# Minibinder substitutions against a Kazal-type inhibitor domain protein

The target is a Kazal-type serine protease inhibitor domain protein from Alphaproteobacteria.

Target sequence: MKRRYAFSGPFLAMGLAFAGIPATSHAQAVKSNETIKTEYQYAAKVVCSLRFPHQDGTLAKGVYRTIVNIHNPTKKKFTIAAKVALSTEFGSASGPFSITPFRKAELQADGATELNCFDIAGYFCPINGVCVDFAFLEGFVVIKSPEPLDVVGVYSARHSDGEVETMDVDAVPQRQISEEVVLTAPEPKSEIKRHMEYPAKGSPASDGKEQPK

Starting binder: MVKKGEKMNLNGAIQLAAELAAKIAKREKAEEVQILLVSKKGRPPIISAPGEGKKIEVTEEDREVLREIARDIRVYVGDKEEIEAKYEKVLEEL

Co-folded model of the target and the binder:
């Protein structure tokens, strides 16, 4: 595991998440409220032979399959999101066919769902009207959730002699990302917004105040 | 040309091929445009952009993109039938 960094690194979340950079100046507004928002993340390894046995020499020749199982152990229904991030050649640029958009799914209380190799392949169709049909996928399913989940990877490999050689089941580590949310104070009703409704606000007539010219 | 001489990796080729397929399909309202990329790593993806059933036309501008990809990665463009046939042949070589 190369935690070094990639990511679970707290670095990313920290200051940058608050790109609300003006926090200091708005802190002067005396109306800041700090709220800790916690998000749970999981990165499940996936190895998928989608078109016949894997043969390129980087792994043993055979058929590899992954199923990512996801269970909501809570008593609440909520929505999770998942995406696929491929392990591309070292140093290559990323793009939408190496890191997909997130897709959402609702999990019932105590409900469970799965993402198997074909579900994972489906994340690459469509993206911006284009589909990519990979012969072999290797990378991660990245899951984020507002509540803790049980996430498990199930892995099998079948060699060219046709026998299932292994089936492994691994728990996927949880990462907690806590972000300090600095609320920019809504204008205090009494002081700043008194005339907001003025207007006619939506009205361009207002005059143009776009003169920031 | 930035990066003259830099080797095109498969991920970069996939991104370029996806952009090209979408451009061709939108411009020509072609039948499904497919691009097959074949690298030495034996991971020949097929990139597909759906179209509206007209004949595929490849311009000289499109060929320039294909030539840039082709420096390091074999590339084939065609309709579904042509690409499926080529794909099967490529798999026999791997």
């Amino acid at each position: 595991m190369k935690r070094r960094y990639a990511f679970s690194g707290p670095f990313l979340a920290m200051g940058l998440a608050f790109a609300g950079i003006p926090a200091t100046s708005h802190a002067q507004a005396v109306k800041s409220n700090e709220t800790i928002k916690t998000e749970y993340q999981y990165a499940a390894k996936v190895v998928c032979s989608l078109r016949f046995p894997h043969q390129d020499g980087t792994l043993a020749k055979g058929v590899y399959r992954t199923i990512v199982n996801i269970h909501n152990p809570t008593k609440k229904k909520f929505t999770i999101a998942a995406k696929v991030a491929l392990s591309t050649e070292f140093g290559s640029a990323s793009g939408p066919f190496s890191i997909t958009p997130f897709r959402k799914a609702e999990l019932q209380a105590d409900g469970a769902t799965e993402l198997n190799c074909f579900d994972i392949a489906g994340y690459f169709c469509p993206i911006n009207g284009v589909c990519v049909d990979f012969a072999f996928l290797e990378g991660f399913v990245v899951i984020k959730s507002p509540e803790p989940l049980d996430v498990v990877g199930v892995y099998s490999a079948r060699h060219s002699d046709g026998e299932v050689e292994t089936m492994d089941v691994d728990a996927v580590p949880q990462r907690q990302i806590s972000e300090e949310v600095v609320l920019t104070a809504p204008e205090p009703k009494s002081e700043i917004k008194r005339h907001m409704e003025y207007p006619a606000k939506g009205s361009p007539a207002s005059d143009g105040k776009e003169q920031p010219k | 040309m930035v990066k003259k001489g830099e080797k095109m990796n498969l991920n970069g080729a996939i991104q370029l091929a996806a952009e090209l397929a979408a451009k061709i399909a939108k411009r020509e309202k072609a039948e499904e445009v497919q691009i097959l990329l074949v690298s030495k790593k034996g991971r020949p993806p097929i990139i597909s952009a759906p179209g509206e059933g007209k004949k595929i036309e490849v311009t000289e501008e499109d060929r320039e993109v294909l030539r840039e990809i082709a420096r390091d990665i074999r590339v084939y463009v065609g309709d579904k039938e042509e690409i499926e046939a080529k794909y099967e042949k490529v798999l026999e070589e791997l």

All structures and binding outcomes here are computed predictions, with no experiments behind them.

## The binder's first helix and second strand

The first variant is Q15G+K41Y. Binder Q15, in the first helix, rests against target G95 and F97, while K41, in a loop, forms a salt bridge with target E89. The pair is predicted to bind worse than the starting design, our initial reference, and has no reliable pose. Losing either the packing or the charge could be responsible.

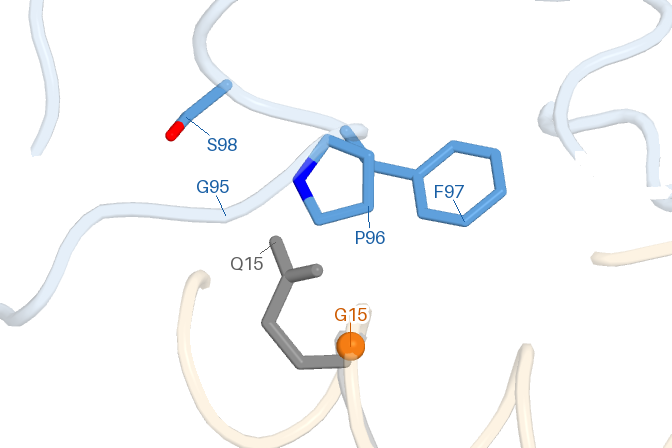
Q15G near target G95 and F97, with the old side chain gray, the new one orange and target residues blue. These views use one predicted model apiece and draw its polar contacts as dashes; a bond that most other predictions lack is treated as absent in the text.

A49R replaces a second-strand alanine that grazes target G129 and V130. Predicted binding is far worse. No trustworthy pose emerges, but a long, charged side chain may be hard to accommodate beside this target loop.

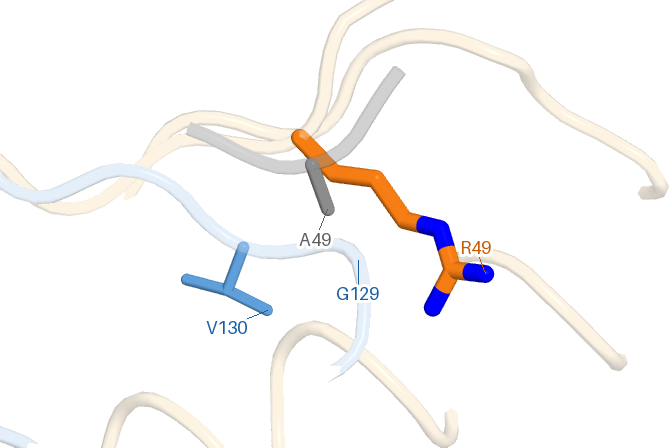
A49R beside target G129 and V130.

I47W+Y87D changes a second-strand residue lying against target V132 and a third-helix tyrosine that both packs against and hydrogen-bonds to target R51. This variant is predicted to bind far worse, and its placement is uncertain. Tryptophan may crowd the strand, or aspartate may be a poor replacement for the ring despite arginine's opposite charge.

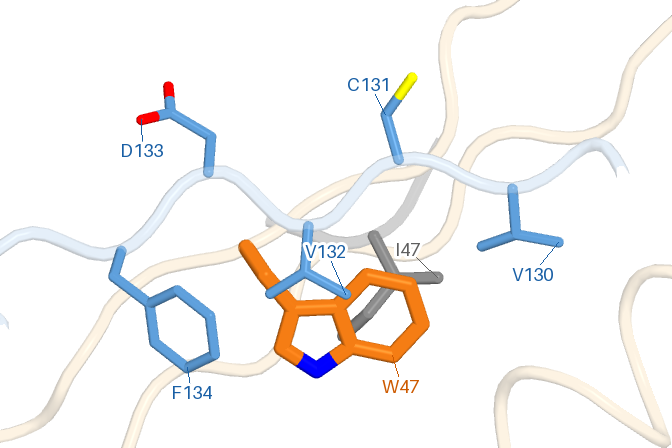
I47W near target V130, V132 and F134.

In A18I+K41H, the helix alanine touches target F97, and the lysine again pairs with target E89. The prediction is for worse binding, with no dependable pose. Isoleucine could be too bulky here, and a mostly neutral histidine would make a weak partner for glutamate.

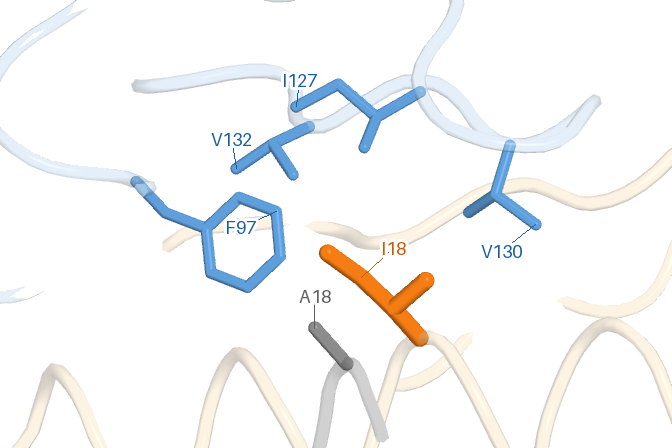
A18I near target F97, V130 and V132.

K23S+A49S combines a first-helix position that has no persistent target contact with the alanine beside target G129 and V130. It is predicted to bind worse and cannot be placed with confidence. Position 49 may prefer something small and nonpolar, though K23S could also weaken the helix.

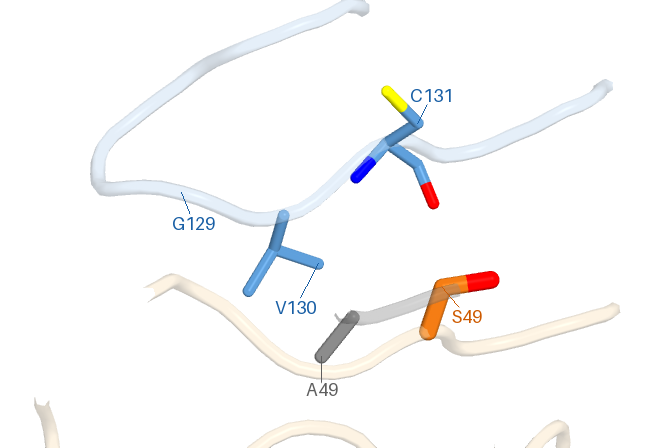
A49S beside target G129, V130 and C131.

Next is N11Q+Y87F. Binder N11, in the first helix, sits against target T88 and hydrogen-bonds to the backbone of target A93, while Y87 engages target R51. Predicted binding gets worse, and the pose is unresolved. Both substitutions could cost a hydrogen bond, since glutamine changes the amide's reach and phenylalanine lacks the hydroxyl.

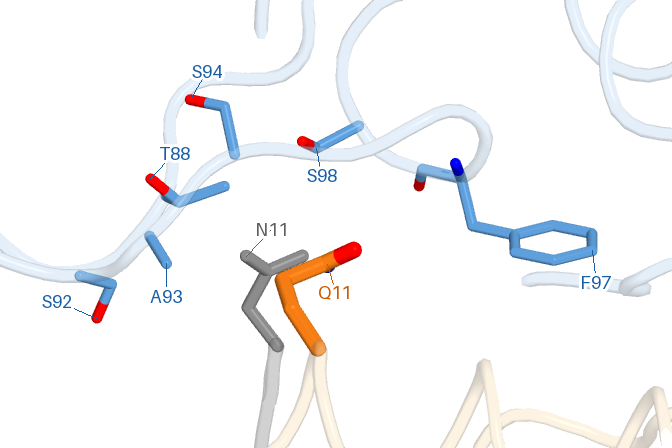
N11Q near target T88, S92 and A93.

Q15L+S48W alters the glutamine over target G95 and F97 and a strand serine whose backbone pairs with target C131. This combination is also predicted to bind worse, without a credible pose. Tryptophan keeps the backbone groups, but its bulk might hold the strands apart. Leucine's share cannot be separated.

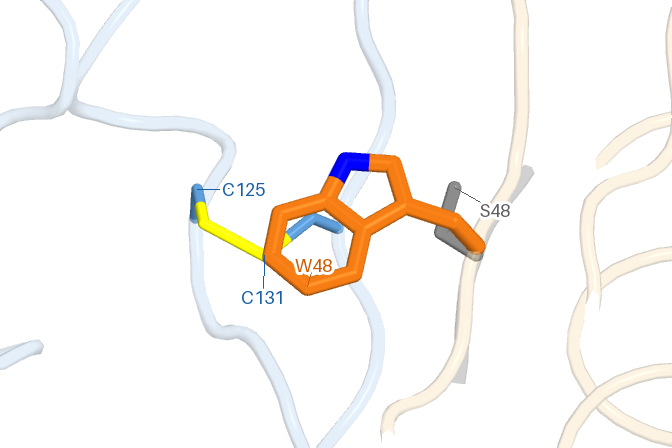
S48W near target C125 and C131.

## Loops and outlying contacts

N9T changes a loop residue just ahead of the first helix that only brushes target E89 and S92. The variant is predicted to bind better and becomes the reference. T9 packs against both residues, and in the shifted pose binder Q15 hydrogen-bonds to the target F97 backbone while binder L94 meets target F52. Threonine's compact, branched shape probably fits this polar loop more snugly.

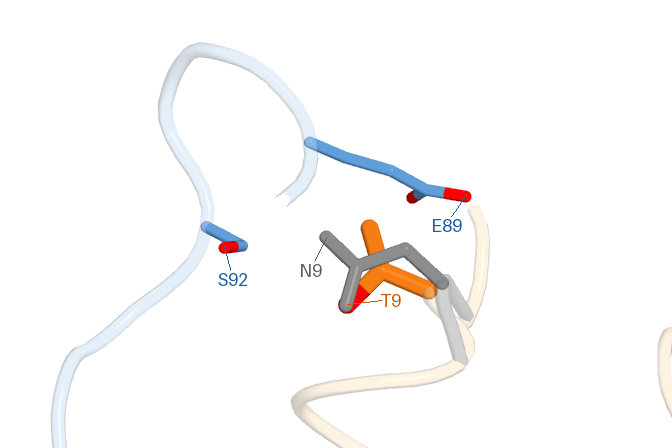
N9T beside target E89 and S92.

R74N shortens a third-strand arginine that lies against K2, near the target's N-terminus. Predicted binding becomes far worse, with no reliable pose. That peripheral contact hardly explains so large an effect, so the arginine may also support the binder's own fold.

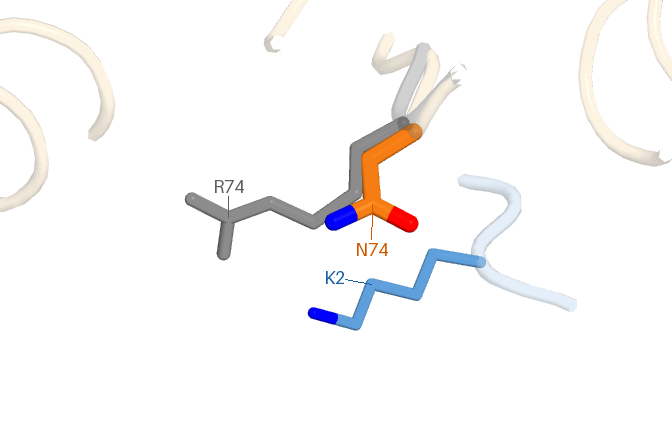
R74N near target K2.

G53D+L94V changes a loop glycine that skims target F11 and L12, plus the binder's last residue, which rests on target F52. The pair is predicted to bind worse. The binder adopts a different pose, with D53 making no lasting contact and V94 meeting target Q55. Valine may offer the aromatic ring too little surface, or the loop may need glycine's flexibility.

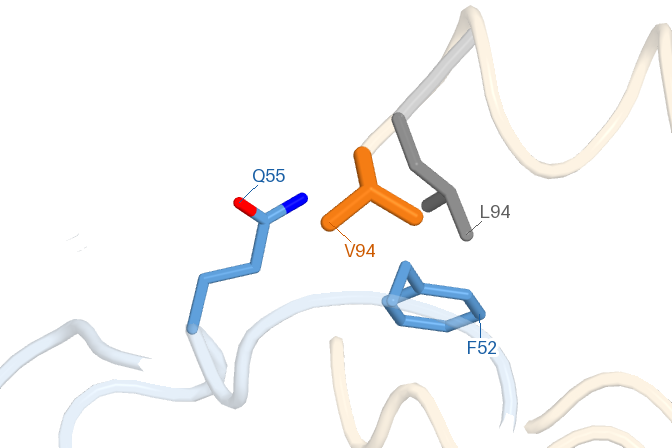
L94V near target F52 and Q55.

## The binder's sheet and third helix

For K41R+P44I, the current reference has the lysine against target D56 and the second-strand proline against target F52. This variant is predicted to bind better, so both substitutions carry forward. The pose shifts, leaving R41 only lightly touching target D56 and T58, and I44 just reaching target D133 and A135. Those faint contacts explain little. Replacing proline supplies a backbone NH and may regularize the strand, but neither substitution is tested alone.

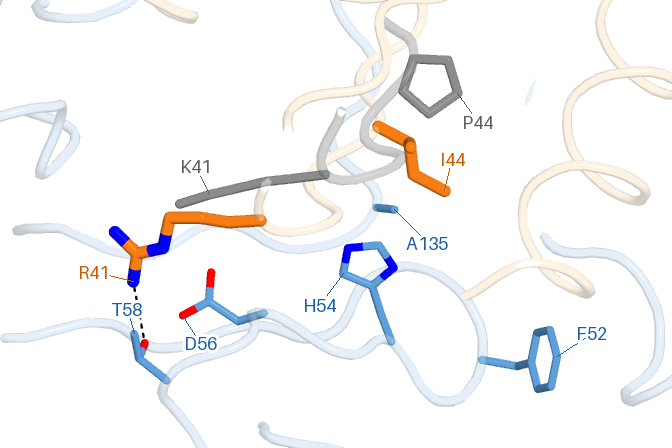
K41R+P44I near target F52, D56, T58 and A135.

V77I adds a methylene to a third-strand residue with no sustained target contact. The result is far worse predicted binding. I77 still makes no steady contact, but the pose moves. Binder R41 gains a salt bridge with target E89, and binder R43 a hydrogen bond to the target S87 backbone. Meanwhile, binder T9 and L10 lose target E89, and N11 loses target T88. Altered internal packing may be displacing the start of the helix.

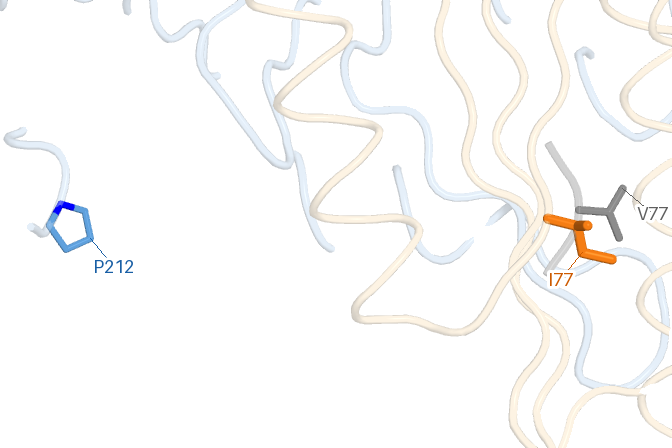
V77I with target P212.

Y76W+Y87D pairs a third-strand tyrosine that has no regular target partner with the one hydrogen-bonded to target R51. It is predicted to bind far worse and yields no convincing pose. Both variants containing Y87D fare this way, which casts suspicion on the aspartate, although each also introduces a tryptophan.

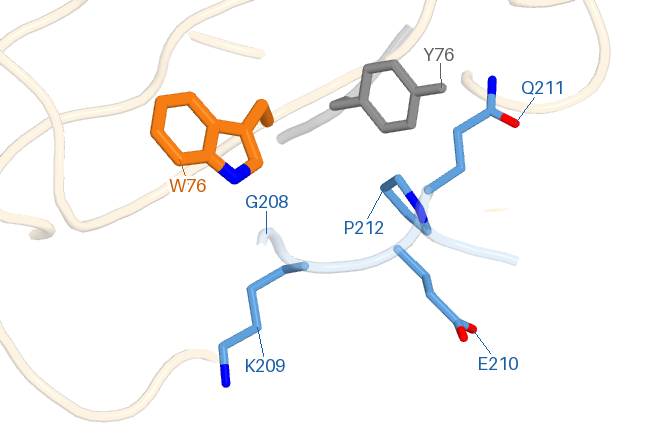
Y76W near target K209, E210 and Q211.

P45A+L91I changes a second-strand proline on target F134 and a third-helix leucine on target F52. Predicted binding is better, making this the new reference. A45 keeps the F134 contact, while I91 only grazes target P53. As the pose adjusts, binder I44 packs against target A135 and pairs with its backbone, and binder K7 forms a salt bridge with target E89. Binder L10, Q15 and I47 lose contacts with target E89, G95 and V132, respectively. Removing the proline plausibly lets the strand pairing extend, though L91I may contribute.

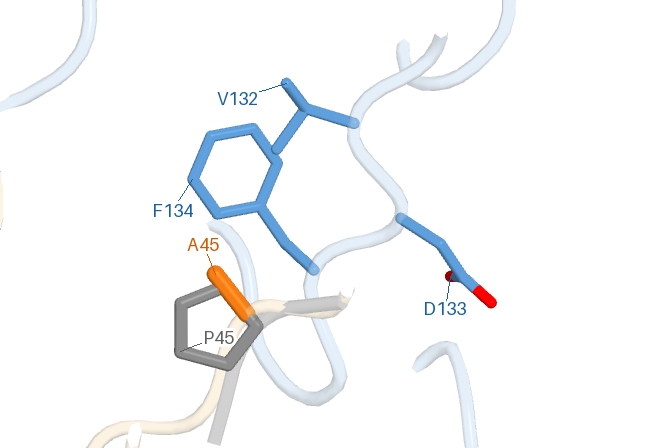
P45A beside target V132, D133 and F134.

## Around the target's E89 loop

K7P+T9D replaces the loop lysine paired with target E89 and the threonine nestled against target E89 and S92. Predicted binding is about the same, and the reference stays. P7 has no steady contact, while D9 hydrogen-bonds to target S92 but brings negative charge close to E89. With a shift in pose, binder R41 takes up a salt bridge to E89, perhaps offsetting the losses.

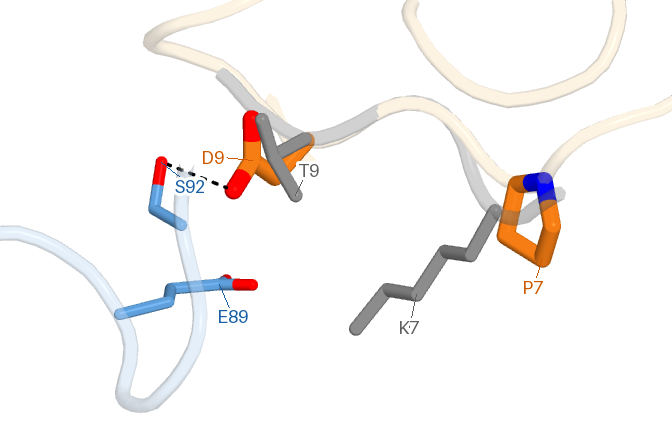
K7P+T9D near target E89 and S92.

N11D+E84Y changes the asparagine that contacts target T88 and the A93 backbone, along with a third-helix glutamate salt-bridged to target R51. The variant is predicted to bind worse. In the shifted pose, D11 keeps T88 but loses the hydrogen bond, Y84 finds no stable partner, and binder T9 comes away from target E89. Aspartate lacks asparagine's side-chain donor and tyrosine lacks the charge, so either could explain the decline.

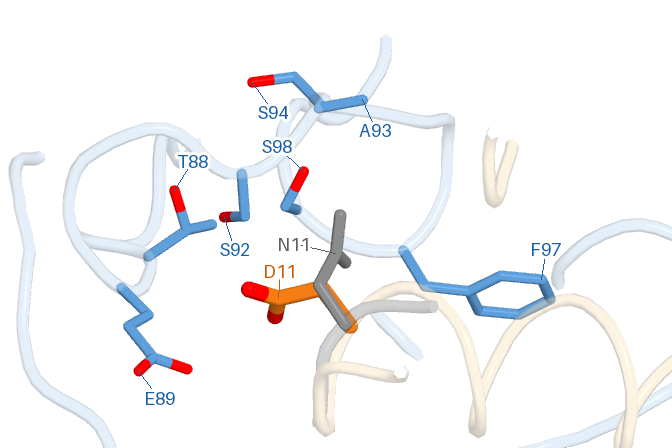
N11D near target T88, E89 and A93.

S39D puts an acid at a first-strand position with no consistent target contact. Predicted binding is essentially unchanged, and the substitution is not kept. D39 lies near the similarly charged target E89. As the pose shifts, binder R43 trades its salt bridge with target D56 for one with E89, binder K7 loses its own, and binder Q15 regains target G95. These exchanges may roughly cancel.

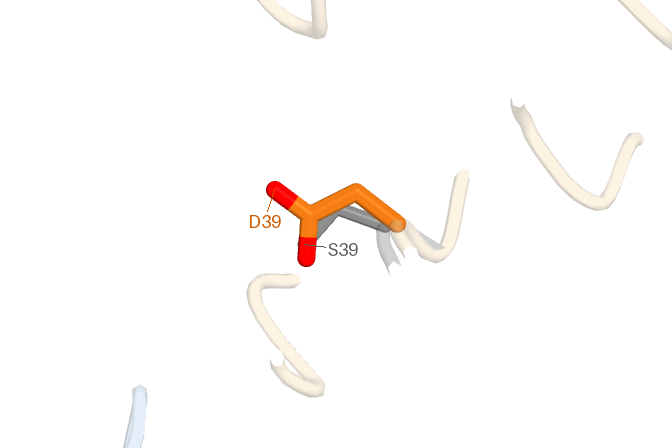
S39D, with no target residue close enough to be drawn.

## What the target wants from a binder

The best design carries N9T+K41R+P44I+P45A+L91I. It is predicted to bind far better than the start and has a confidently modelled interface.

Final binder: MVKKGEKMTLNGAIQLAAELAAKIAKREKAEEVQILLVSKRGRIAIISAPGEGKKIEVTEEDREVLREIARDIRVYVGDKEEIEAKYEKVIEEL

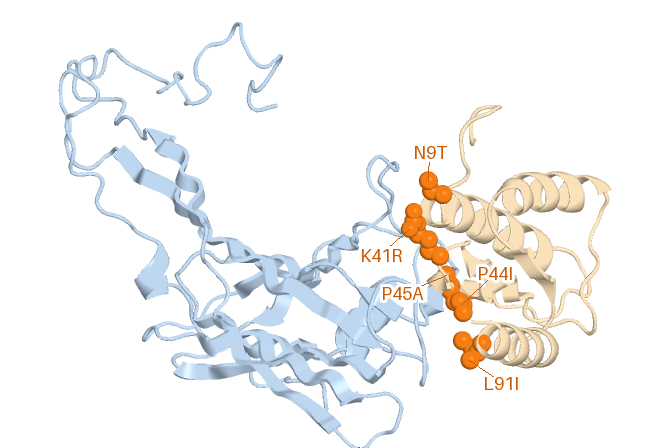
The final complex, with the target pale blue, the binder pale orange and side chains that differ from the start as orange spheres.

The predictions favor a binder strand without prolines at 44 and 45, in which I44, I46 and S48 pair their backbones with target A135, D133 and C131. Alongside it, nonpolar side chains cover a hydrophobic patch: binder I14 meets target F97, V132 and F134, binder A18 meets F97 and V130, and binder A45 meets F134.

At the target loop spanning T88 to A93, the predictions favor compact polar residues, with threonine at binder position 9 and asparagine at 11. Complementary charges surround this core. Binder K7 pairs with target E89, although other basic residues seem able to stand in, and binder R43 pairs with target D56 and E138. Target R51 is met by the acid of binder E84 and the ring of Y87.

The clearest substitutions to avoid are A49R, R74N and V77I, each predicted to bind far worse on its own, even though position 77 has no steady target contact. Extra bulk at binder positions 18, 47 and 48 and replacements at 11 and 87 also look unfavorable, but that evidence comes only from paired substitutions.